The binder covers a mostly β-strand surface of the target, where aromatic and aliphatic side chains lie among polar and charged ones. The target is the ABM domain of human N-terminal EF-hand calcium-binding protein 2, and the binder is an 89-residue minibinder.

Target: QLVRQEMAVCPEQLSEFLDSLRQYLRGTTGVRNCFHITAVRLSDGFTFVIYEFWETEEAWKRHLQSPLCKAFRHVKVDTLSQPEALSRIL

Starting design: SRIEREARKVYKAVKKYLKQYEKKLEMLQVFPFGNKVAVKIVLKREGIDPKKITRDIIKLLGGKYRLMFPYLEEIGEVAIFIFVFKVKN

A model of the two together, with the target as the first chain:
Amino acid sequence: QLVRQEMAVCPEQLSEFLDSLRQYLRGTTGVRNCFHITAVRLSDGFTFVIYEFWETEEAWKRHLQSPLCKAFRHVKVDTLSQPEALSRIL
Amino acid sequence: SRIEREARKVYKAVKKYLKQYEKKLEMLQVFPFGNKVAVKIVLKREGIDPKKITRDIIKLLGGKYRLMFPYLEEIGEVAIFIFVFKVKN
């Protein structure tokens, strides 16, 4: 299961977003059944794309309910300029 | 492990190919993905032909590996390539 998340960040909220993103990436790297997580920061400095490689869809759905994912989601509500774009590529 | 050794071989082959794009290369990651190898490439998009690069990578690895999933996205100033290969056997 490959998951793509695209996030446009309000410039004035960038520092809060980056702190939460770092925590999310670090925590998710250690999650069982997450094979890999990687991010791209675009040249505008405020658009981020995350790719997550999960063993199964069920593992990813379980992750959505984790405290780690909920904490990041809370920050996204406060820091993104528009709703994130999420898609499953596989 | 076998899949980690294959990932290192894939990394070396792809890195050698990407030397022609050294000034545009933003990121190269190669890692195990279950029983497969995933390749992520981020290049500055100006002056490149992403479809050609996609075909070149598939050709480079197609002798030993079977392509399971190609992905190309052009966003902002970059082209993002993701490939998933399985070892033939």

All structures and binding outcomes here are computed, not measured.

## Candidate 1

What does P32W/F33Y do to binding?

Prediction: It leaves binding about unchanged, so the starting design remains the running best. In binder strand 1, Trp32 loses proline's faint contact with target Phe35. Tyr33 trades target Phe35 and Phe53 for Thr29 and a hydrogen bond to His36. The binder shifts, and contacts gained elsewhere may offset those lost.

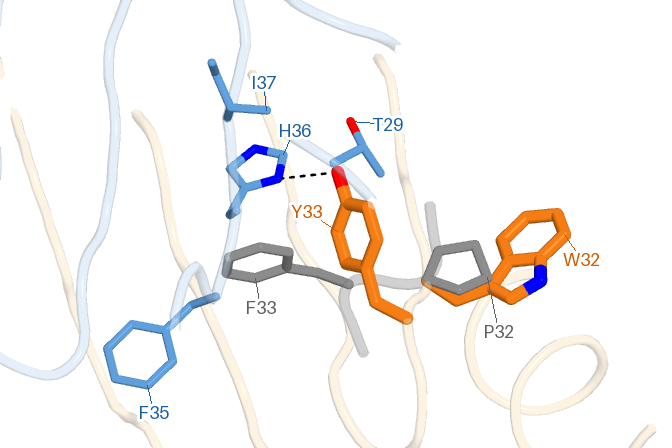
P32W/F33Y near target Thr29, Phe35 and His36, with old side chains in gray overlaid on the new pose, new ones in orange and target residues in blue. Here and below, any dashes link polar atoms that lie close in one sampled model; only those that persist from model to model count as bonds in the text.

## Candidate 2

Does R66E/E77D help or hurt?

Prediction: It helps greatly, and both edits carry forward. Binder position 66, in strand 3, has no lasting target contact before or after. The shorter Asp77 keeps its loop's hydrogen bond and packing with target Ser43. These contacts do not explain the gain, and neither edit can be credited alone.

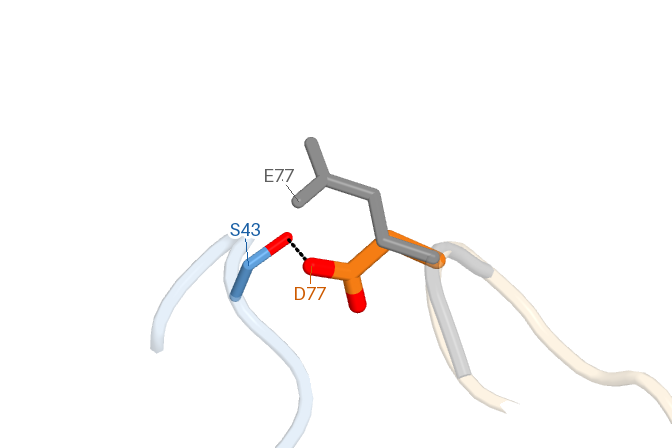
E77D beside target Ser43.

## Candidate 3

Does E46K strengthen the binder's hold on the target?

Prediction: No, modelled binding stays roughly where it was, and the edit is dropped. The charge reversal probably matters little because this loop position stays clear of the target with either side chain.

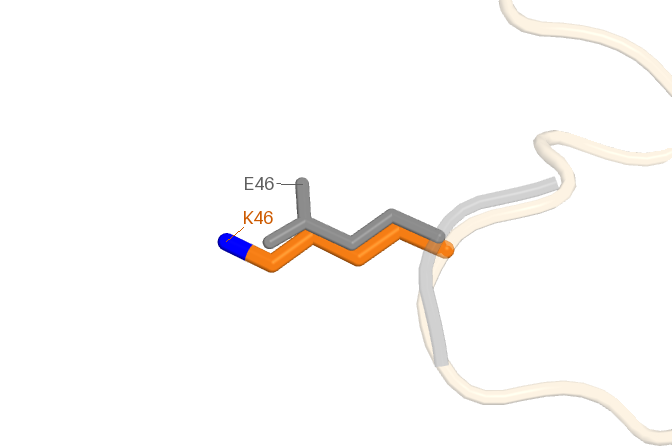
E46K, with no target residue near enough to show.

## Candidate 4

Is G34V predicted to improve on the running best?

Prediction: No, it is a step backward and is dropped. Binder Gly34, in a loop, grazes target Phe35, whereas valine makes no stable contact. The binder shifts, losing Gln29's hydrogen bond to target Thr38 and the packing of Phe31 and Phe33 against target Phe53. Glycine may permit a loop shape that branched valine resists.

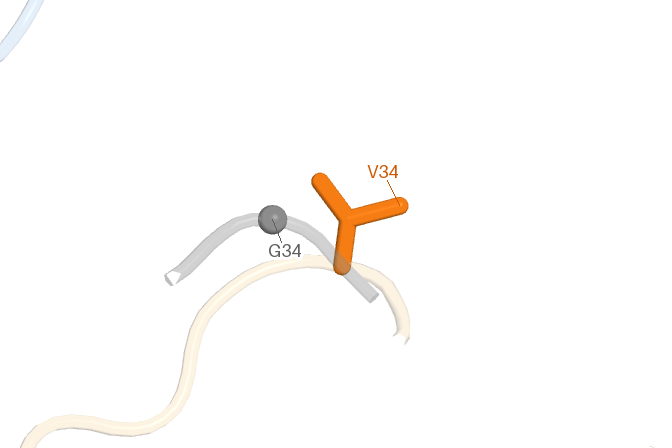
G34V, with the old binder overlaid on the new pose and no target residue close by.

## Candidate 5

Does M27Y/I80E improve or worsen binding?

Prediction: It worsens computed binding sharply, and neither edit is kept. Beforehand, binder Met27 in strand 1 brushes target Thr38 and Ala39, while Ile80 in strand 4 rests on target Val40 and Tyr51. The edited binder cannot be placed reliably. A charge against that hydrophobic patch is a plausible cause, but the bulkier Tyr27 may contribute.

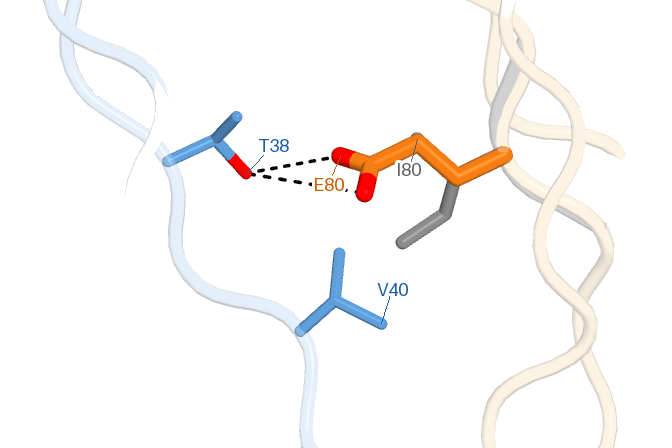
I80E near target Thr38 and Val40, with the old binder overlaid on the new pose.

## Candidate 6

Does the I82L variant bind less well than the running best?

Prediction: Yes, it is expected to bind less well, so Ile82 stays. In binder strand 4, isoleucine touches target Leu2, Tyr51 and Phe53, but leucine misses Leu2. Strand 1 also loses contacts with target Thr38 and Phe53. Since isoleucine and leucine are the same size, the position of the branch probably matters.

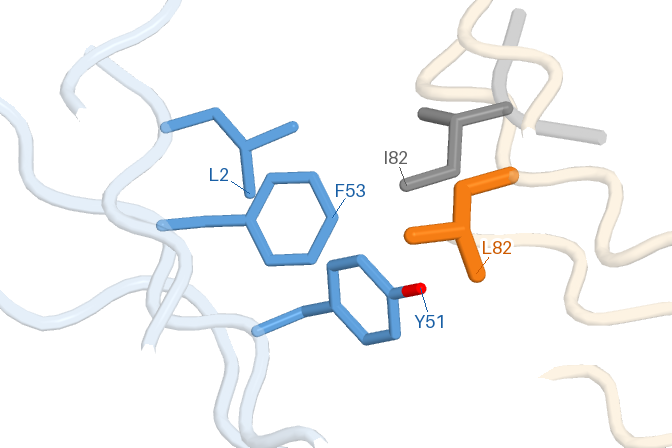
I82L among target Leu2, Tyr51 and Phe53.

## Candidate 7

What effect does Q29E have on binding?

Prediction: It greatly enhances modelled binding and joins the running best. In binder strand 1, Gln29 hydrogen-bonds to target Thr38, and Glu29 bonds to both Thr38 and His36. A carboxylate can accept hydrogen bonds from both neighbors, which may explain the gain in this setting.

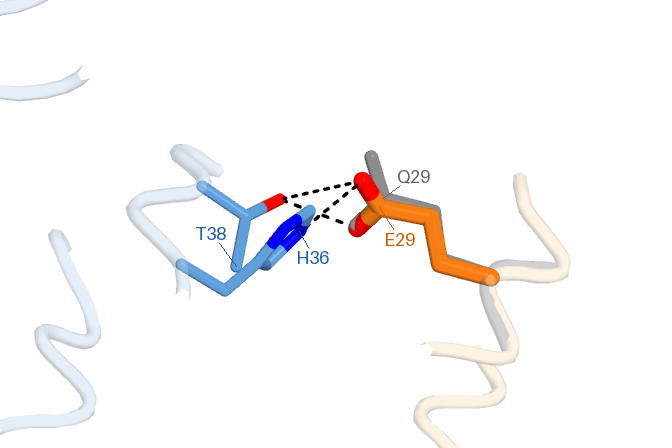
Q29E beside target His36 and Thr38.

## Candidate 8

Does Y71Q/E73W help or hurt?

Prediction: It hurts badly, and both edits are dropped. In the running best's strand 3, Tyr71 lies against target Ile89, while Glu73 forms a salt bridge with target Arg4 and a hydrogen bond with target Tyr51. The variant has no trustworthy bound arrangement. Losing the ring at 71, crowding at 73, or both could be responsible.

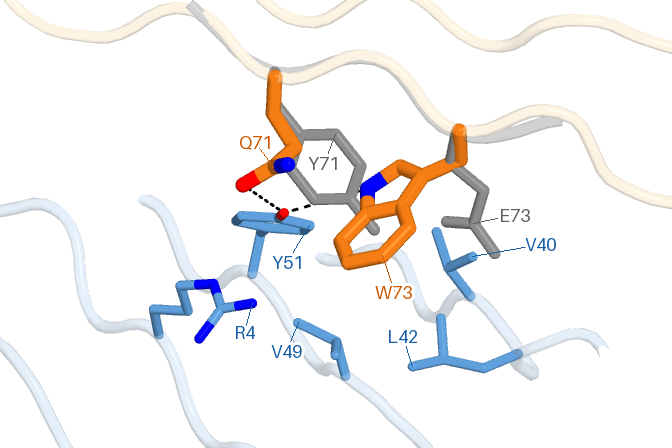
Y71Q/E73W near target Arg4, Leu42 and Tyr51, with the old binder overlaid on the new pose.

## Candidate 9

Does K40I/P70A tighten the binder's grip?

Prediction: Yes, it strengthens computed binding, and both edits carry forward. In binder strand 2, Lys40 hydrogen-bonds to target Thr38 and touches Tyr51, whereas Ile40 meets target Phe53. Isoleucine may suit that aromatic surface. Binder position 70 has no persistent target contact either way, but removing proline could steady strand 3, so the credit cannot be assigned.

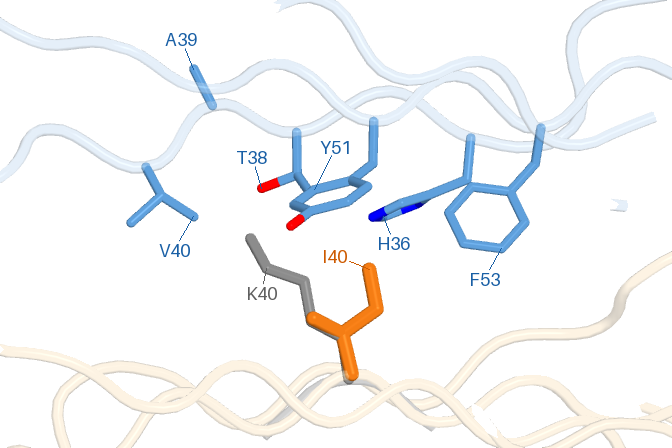
K40I near target Thr38, Tyr51 and Phe53.

## Candidate 10

Is E29S expected to be an improvement on the running best?

Prediction: No, the two are roughly equal, and Glu29 stays. Serine gives up the hydrogen bonds to target His36 and Thr38 and only skims His36, while binder Met27 settles against Thr38. Those bonds therefore seem dispensable in this design, perhaps because the new packing compensates.

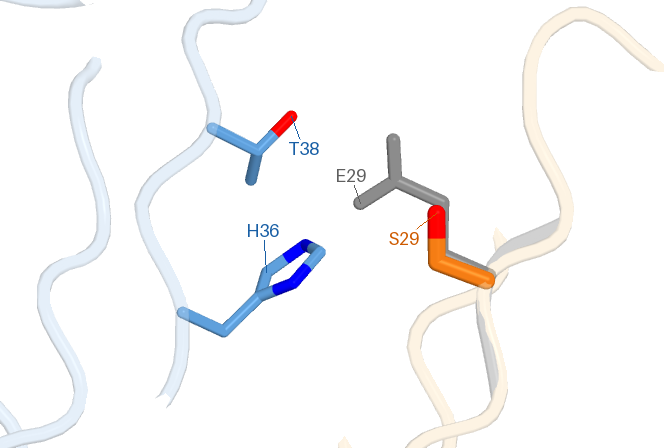
E29S beside target His36 and Thr38.

## Candidate 11

Does I80L/I82L improve or worsen binding to the target?

Prediction: It worsens modelled binding by a wide margin, so both isoleucines stay. In binder strand 4, position 80 loses target Val40 and position 82 loses target Tyr51. Binder Asp77 also loses its packing and backbone hydrogen bond with target Ser43. Leucine's shape probably fits less well here, though the share due to I80L is unknown.

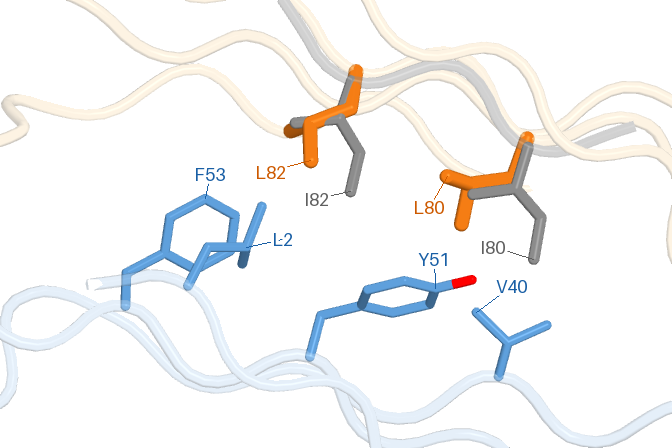
I80L/I82L among target Leu2, Val40, Tyr51 and Phe53.

## Candidate 12

Does the F33M/E73F variant bind less well than the running best?

Prediction: No, it is expected to bind about as well, but is not adopted. Binder Met33 keeps target Phe35 and Phe53 but loses Leu90. Phe73 lies against target Arg4 and Glu6, giving up the salt bridge and hydrogen bond but removing a negative charge near Glu6. New hydrogen bonds from binder Tyr71 to target Arg4 and Tyr51 may help balance the exchange.

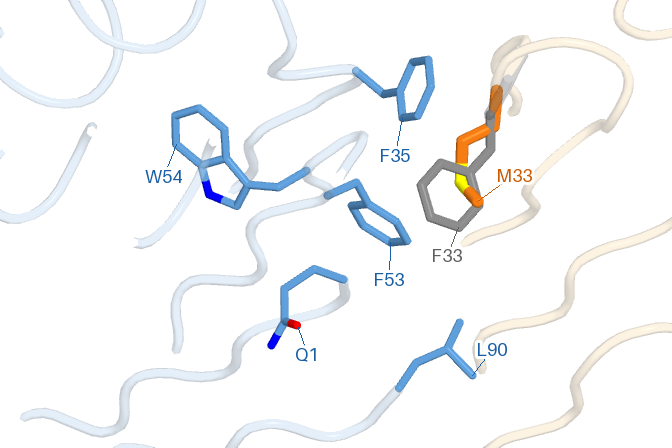
F33M near target Phe35, Phe53 and Leu90.

## Candidate 13

How does F31A/Y71W affect binding?

Prediction: It leaves computed binding much the same, and the running best stands. In binder strand 1, Ala31 retains target His36 but loses Phe53. Trp71 covers target Ile89 as tyrosine does. The ring at 31 may be dispensable, although the two edits could offset each other.

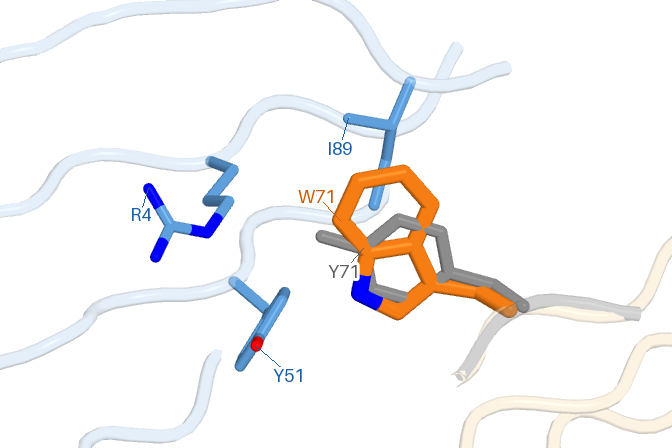
Y71W near target Arg4, Tyr51 and Ile89.

## Candidate 14

Does I75M help or hurt?

Prediction: Neither, so Ile75 stays. In binder strand 3, methionine keeps the contacts with target Glu6 and Leu42 and adds Val49. The cost of ordering a more flexible side chain may cancel the extra packing.

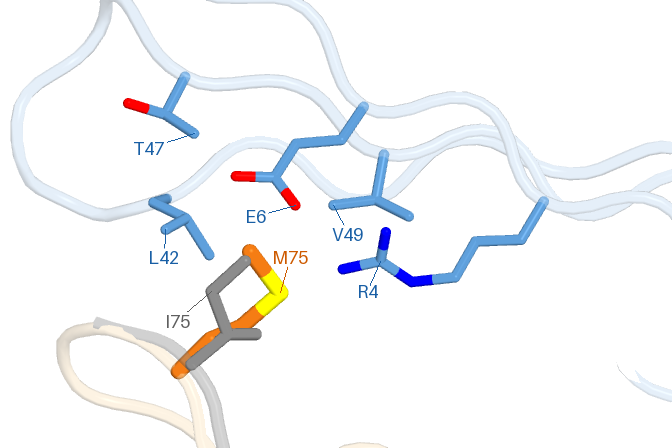
I75M near target Glu6, Leu42 and Val49.

## What the target wants

The overall best carries Q29E/K40I/R66E/P70A/E77D. Its interface is modelled with confidence, and it is predicted to bind far better than the starting design.

Final design: SRIEREARKVYKAVKKYLKQYEKKLEMLEVFPFGNKVAVIIVLKREGIDPKKITRDIIKLLGGKYELMFAYLEEIGDVAIFIFVFKVKN

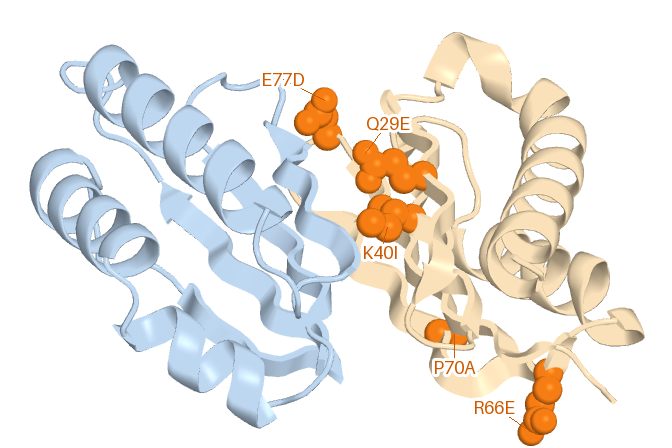
The final complex, with the target pale blue, the binder pale orange and side chains that differ from the start as orange spheres.

The predictions favor a hydrophobic center, with binder Ile80 and Ile82 covering target Leu2, Val40, Tyr51 and Phe53. Binder Ile40, favored together with Ala70, and Val42 extend that patch. Around it, binder Phe69 and an aromatic residue at 71 cover target Ile89, while phenylalanine or methionine at 33 covers target Phe35 and Phe53.

Among polar contacts, they favor glutamate over glutamine at binder position 29, facing target His36 and Thr38, though serine does about as well in the final background. Binder Asp77, at target Ser43, is favored as a pair with Glu66. Binder positions 31, 33, 73 and 75 accept some variation without a predicted gain.

The predictions argue against leucine at binder position 82, alone or with Leu80, and against valine in place of Gly34. They also disfavor the pairs M27Y/I80E and Y71Q/E73W.